Design review of a nanobody against a bacterial DUF3842 family protein

The site on this bacterial DUF3842 family protein posed a mixed chemical problem. Much of it was loop, with hydrophobic side chains lying among glycines and charges of both signs, so a binder had to cover greasy surface without leaving polar groups stranded. Every statement about binding here rests on computation, and neither the structures nor the outcomes were measured.

Target sequence: MKKIVIIDGQGGRLGKLLVEETRARMPQAHILVIGTNGVATSTMQKAGADQAATGENPVVRGVQDADAVLGPMGIVVSDAILGEVTPVMAQAVGSCRARKFLVPMNSCGVWVAGTQEMGLAGYVKLVVEEAARYLEEEDA

Starting nanobody sequence: EVQLVESGGGLVQAGESLRLSCAASGSISDIYIVGWYRQPPGKQREGVAAIFLSGRLVYAESVKGRFAISKANAKNTVYLQMNSLRPEDTAVYYCKVDAGYDEYWGQGTQVTVSS

Predicted starting complex, target first:
Amino acid sequence: MKKIVIIDGQGGRLGKLLVEETRARMPQAHILVIGTNGVATSTMQKAGADQAATGENPVVRGVQDADAVLGPMGIVVSDAILGEVTPVMAQAVGSCRARKFLVPMNSCGVWVAGTQEMGLAGYVKLVVEEAARYLEEEDA
Amino acid sequence: EVQLVESGGGLVQAGESLRLSCAASGSISDIYIVGWYRQPPGKQREGVAAIFLSGRLVYAESVKGRFAISKANAKNTVYLQMNSLRPEDTAVYYCKVDAGYDEYWGQGTQVTVSS
């Protein structure tokens, strides 16, 4: 059973879409959601997560044994998402051994090259498909 | 909470031009799509023009060469310049912002093009 950690902030919309798509594509995966705030956590939990937690320390601990980490790119950028991503969170996500599958964003002083002509749902689908293919290769 | 306010709709004659505006009440970050959709009478809503995360502009084939989307970042405003209007462009026009933490729609503005 693969452990997938999904991290989001604000209202949890991106995270919710990731949970829904992950459940559809990888129905046997264990999904842990971690919100930077309680609203994001609740939104993602209602979308079909197996476990949910809120805050900095759950991010630090939850990513240590993850098989993949999914979320907006801001989860590896200190002070991203209007400051909801603390430097401690960003460091823990960035340095963890799990591969990160990230939805691009052009905020917090970041510009991402090579982005595509699609909305958030399109990027969510791409991220989940790439994570699924990666995890299938690991099983081989 | 950000609100989108549309303006510039109205009644015009075929061949004339109209400029729609959509102003956001505050800054929106992490925009994946900002654009214009329209709903013709009795039909489903369809995309008209969009600006994507990369800054690329995309148009529906039916409006390509006649309509131009642009934005003024300093004013948090998106425009749709509609030239060479045809009766089939008659619709309610909506602006939409698809952002990371929310999706925003305007209330719509009517555009009516008479022969």

Residues are numbered sequentially along each chain, without an antibody scheme, and all edits were to the binder. In the starting model, CDR1 lay against the target around P104 and L120, CDR2 around E117, and CDR3 around Q10 and R13. Each variant was compared with the parent sequence, meaning the best design up to that point.

Y32N, D102F and E103L rendered the binder far less potent in prediction. In the parent, Y32 had nestled against target V103, P104, G119, L120 and Y123 and hydrogen-bonded to the P104 backbone, while the two acids only grazed target R13. The variant could not be placed reliably, so the lost ring was only a plausible cause.

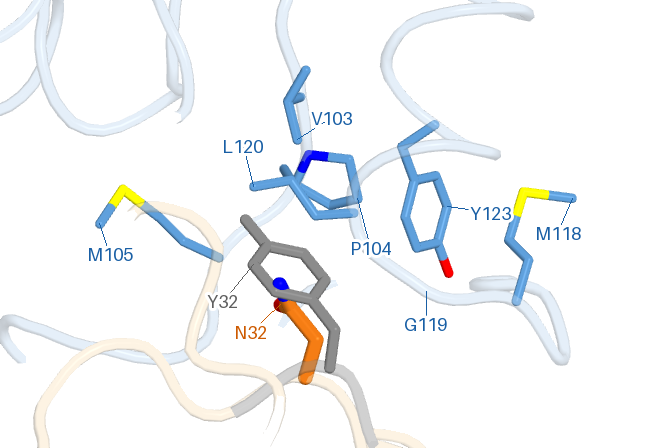
Y32N is laid onto the parent's pose near target V103, P104, L120 and Y123, with the old side chain gray, the new one orange and target residues blue. In every panel, a dashed line is a polar contact in that particular model; some don't hold up in repeat predictions, and the text doesn't count them.

With V34D, F52L, V58S and D102Y, predicted binding came out much weaker than for the parent sequence. Binder F52 had covered target E117 and M118, V58 had met E117, and V34 had no steady partner. No dependable pose emerged, but an acid at the normally inward-facing position 34 may have disturbed the nanobody itself.

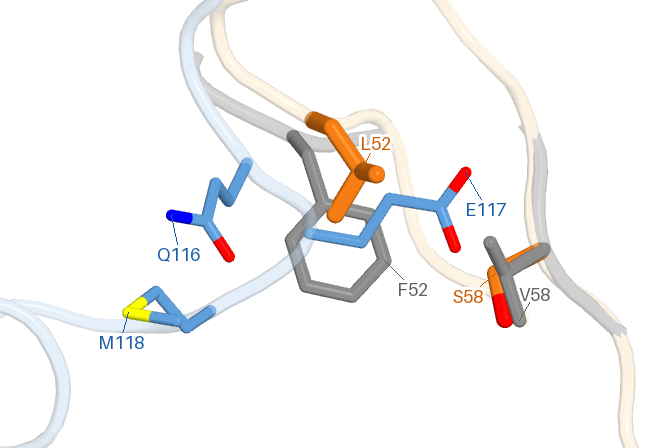
F52L and V58S are overlaid on the parent's pose beside target Q116, E117 and M118.

Against the target, S29G, D30M, D98Q and Y101H made for a far worse predicted binder. Binder D98 had formed a salt bridge with target R13 and a hydrogen bond to the L120 backbone, and binder D30 had bonded to target S107. The new geometry was uncertain, though neutral glutamine could not have preserved the charge pair.

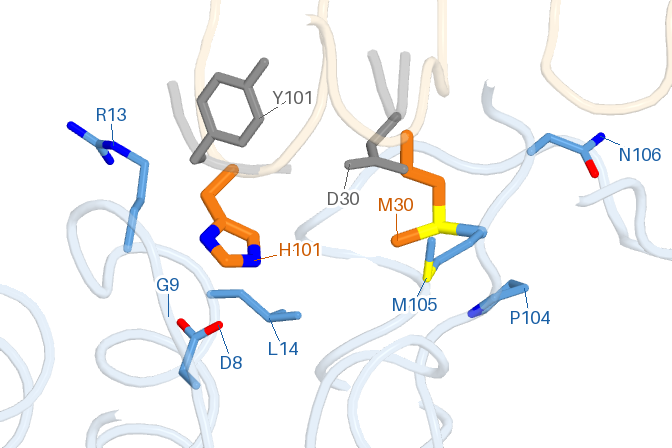
Y101H and D30M are shown with target D8, G9, R13 and M105.

As far as modelled binding went, Y32H, F52L and D102H were highly detrimental. The edits shrank two aromatic residues that had together covered the target from E117 to L120. Lost coverage was a reasonable inference, with no trustworthy pose to check it against.

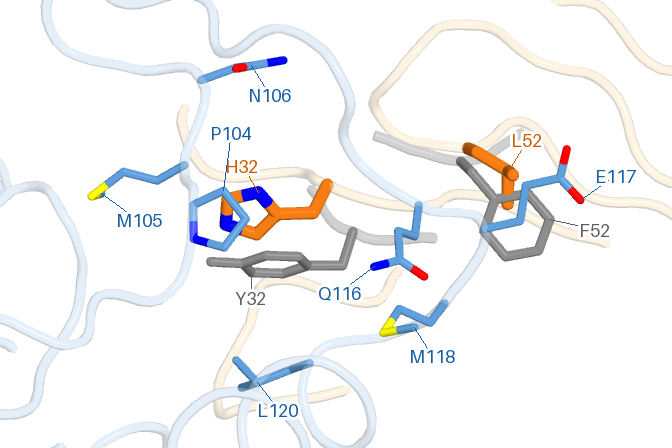
Y32H and F52L are superimposed on the parent's pose near target P104, E117, M118 and L120.

Predicted affinity after L53S, A99R and Y101R was greatly reduced. Binder L53 had rested against target P104, N106 and T115, binder Y101 had met target Q10, and the binder's A99 backbone had bonded to target R13. Two new arginines near R13 might have repelled it, but the variant's placement was unresolved.

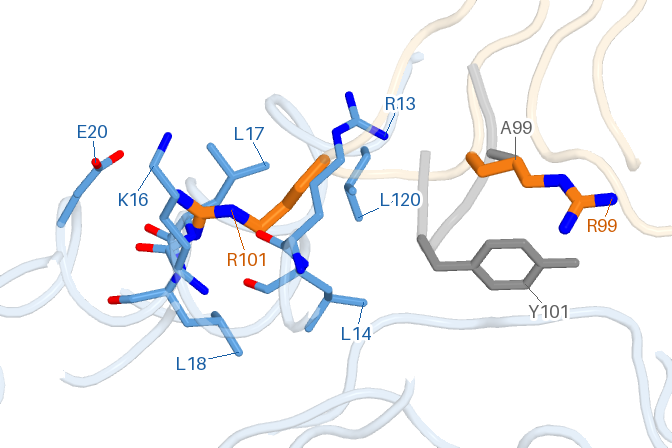
Y101R and A99R are laid onto the parent's pose near target R13, L14, K16 and L17.

I33L and G100A rendered the binder far more potent in prediction, and both were carried forward. Binder I33 had lain against target M118 and G119, whereas L33 only brushed G119. Binder A100 added a faint touch on target M105, and the unedited Y101 gained contact with target D8 and G9, including a hydrogen bond to D8. Alanine may have steadied CDR3 by restricting its backbone, although neither edit was tested alone.

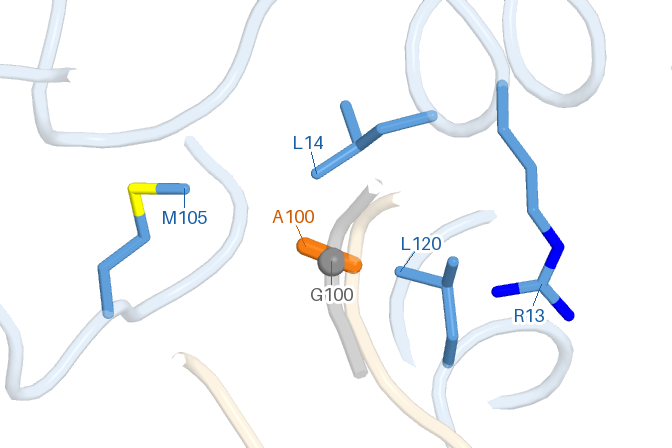
G100A is shown with target R13, L14, M105 and L120.

With D30Y, Y32F and A100L, computed binding came out weaker than for the new parent sequence. Binder F32 kept most of the tyrosine's neighbours but lost the hydrogen bond to target P104, and binder Y30 gave up the bonds to target S107. New contacts from binder L100 to target L14 and binder Y101 to target I81 apparently did not compensate.

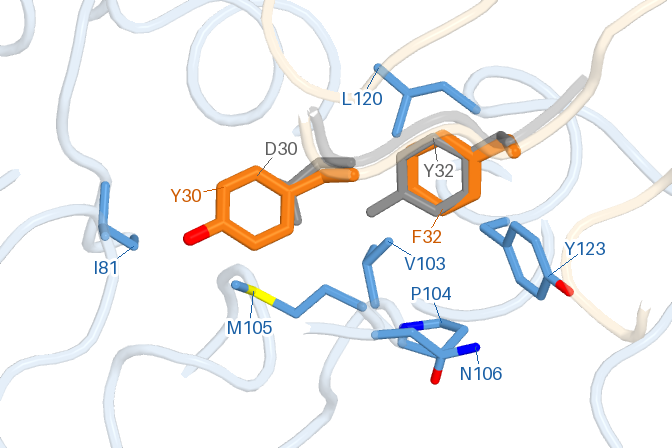
Y32F and D30Y appear among target I81, P104, M105 and Y123.

D30F, L53F and S54N made for a better predicted binder, which became the parent sequence. Binder F30 traded the hydrogen bonds to target S107 for a hydrophobic patch of I81, L82 and M105. In CDR2, F53 reached target Y123, and N54 bonded to target E117 and the T115 backbone. A backbone hydrogen bond also formed between binder A100 and target L14. Any of these could have contributed.

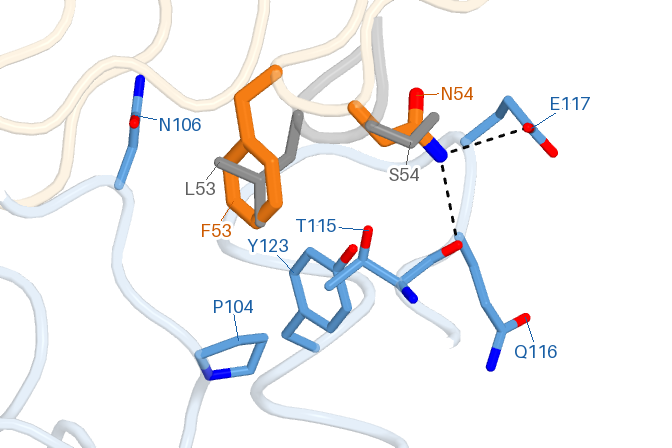
L53F and S54N are shown with target P104, T115, E117 and Y123.

For predicted binding, Y32L, A99Q, A100D and E103R were severely detrimental. Besides removing the binder's Y32 ring, they put a positive charge where E103 had by then formed a salt bridge with target R13, and an acid beside hydrophobic target L14. Without a reliable pose, these possible costs could not be separated.

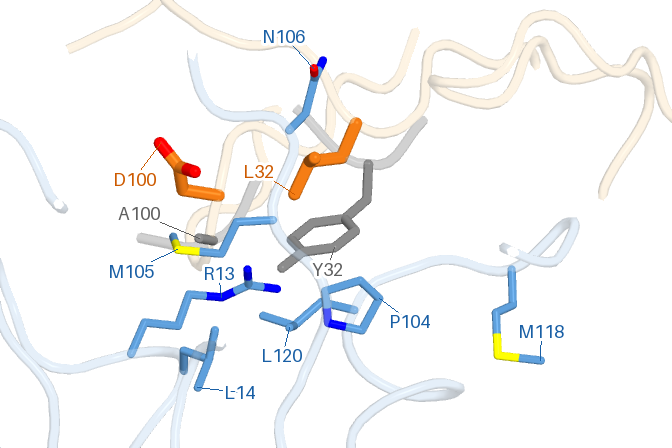
Y32L and A100D are overlaid on the parent's pose near target R13, L14, P104 and L120.

Expected affinity after Y32N, F52S, F53Q and R56K was sharply reduced. Three binder rings became smaller polar groups, and lysine replaced the arginine paired with target E117. The model settled on no clear arrangement, plausibly because so much nonpolar surface was gone.

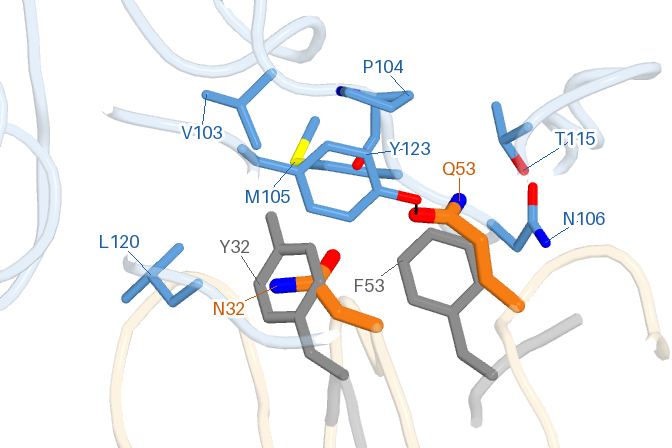
F53Q and Y32N appear with target V103, P104, T115 and Y123.

F52L, N54S, D98E and A100D rendered the modelled binder much less potent. Binder D98 had linked target R13 and the L120 backbone, a spacing that the longer glutamate might have missed. The pose was uncertain, however, and the other edits also altered contacting residues.

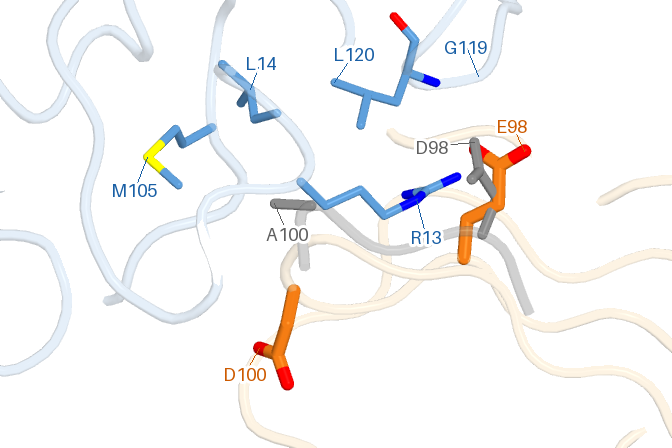
A100D and D98E are laid onto the parent's pose beside target R13, L14 and L120.

With F53L, N54S, V58G and D102E, predicted binding came out stronger, and this variant became the parent sequence. Binder positions 53 and 54 reverted to their starting residues, giving up the contact with target Y123 and the bonds to T115 and E117. Binder G58 had no steady partner, R56 kept only its salt bridge to target E117, and E102 merely skimmed target R13. Binder L33 settled against target G119, but the contacts did not explain the gain.

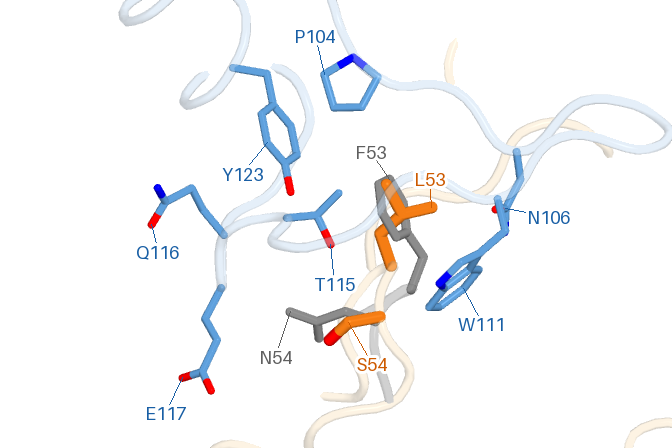
F53L and N54S are shown with target P104, W111, T115, E117 and Y123.

F52L and E103D made for a far worse binder in the model. Binder L52 still met target E117 but no longer M118, and binder L33 lost target G119, although L53 gained target Y123. Binder position 103 only grazed target R13 with either acid, which made the missing phenyl ring the likelier cause.

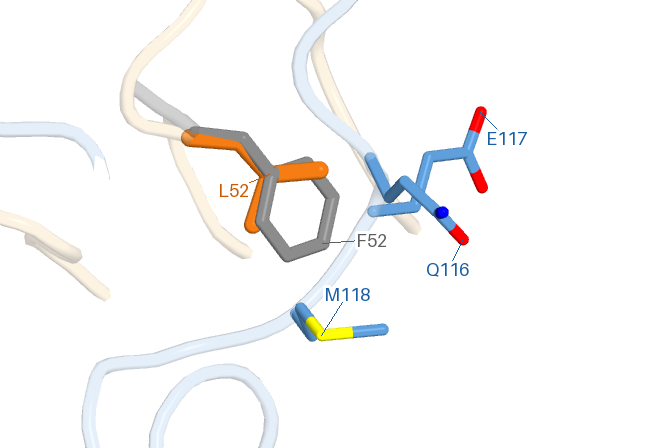
F52L appears beside target Q116, E117 and M118.

As far as computed binding went, F52L, S54D and A100N were strongly detrimental. The ring over target M118 was again removed, while an acid arrived near target W111 and T115 and an amide near L14. No convincing pose was available to apportion the loss.

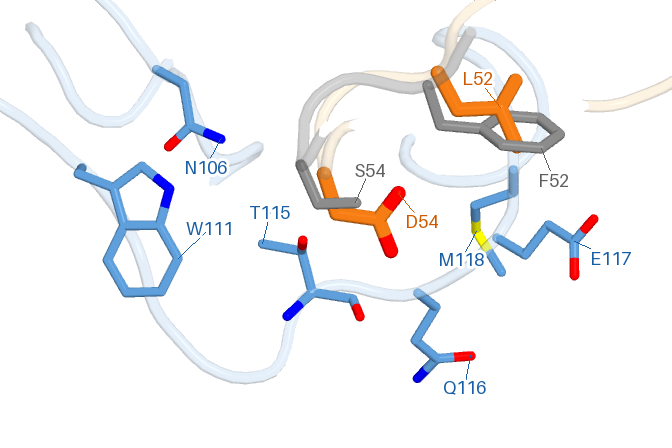
F52L and S54D are shown with target W111, T115, E117 and M118.

Predicted affinity after Y32L and Y101F was greatly reduced. Binder L32 kept only target L120 from the tyrosine's broad footprint. Binder F101 gained target I81 but lost D8, G9 and G12, having no hydroxyl to offer D8. The backbone bond between binder A100 and target L14 also disappeared.

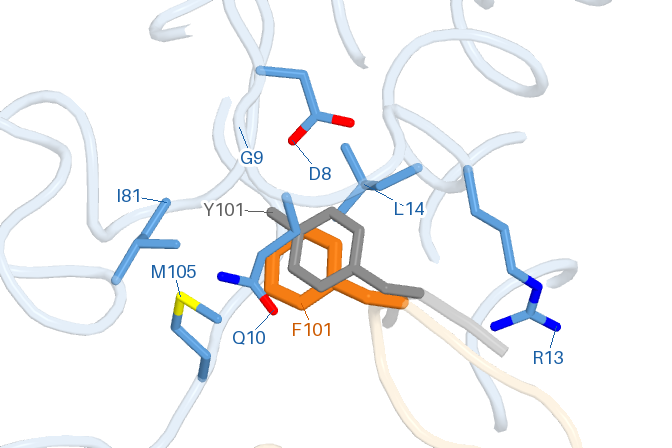
Y101F appears among target D8, G9, Q10, I81 and M105.

The best design overall was the variant made by F53L, N54S, V58G and D102E. It differed from the start by D30F, I33L, V58G, G100A and D102E, and was predicted to bind far better, with a confidently modelled interface.

Final sequence: EVQLVESGGGLVQAGESLRLSCAASGSISFIYLVGWYRQPPGKQREGVAAIFLSGRLGYAESVKGRFAISKANAKNTVYLQMNSLRPEDTAVYYCKVDAAYEEYWGQGTQVTVSS

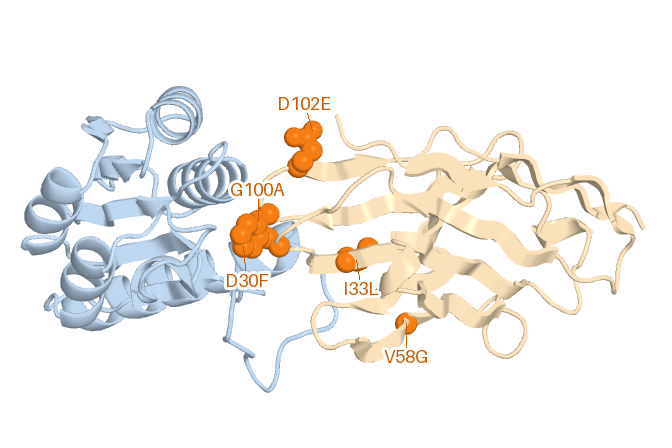
The final complex shows the target in pale blue and the binder in pale orange, with side chains that differ from the start as orange spheres.

The predictions favored a binder built around aromatic side chains. These were tyrosine at 32, spanning target V103, L120 and Y123 and bonding to the P104 backbone, phenylalanine at 52 over target E117 and M118, and tyrosine at 101 bonding to target D8. Binder F30 and L53 supplied hydrophobic cover near target L82 and P104, respectively, while binder D98 and R56 paired with target R13 and E117. Small alanines at binder 99 and 100 suited a stretch that bonded through its backbone to target R13 and L14.

The predictions argued against shrinking the rings at binder 32 and 52, removing either tyrosine hydroxyl, altering D98, or putting larger or charged groups at 99 and 100. Because every variant combined edits, each single-position preference remained an inference.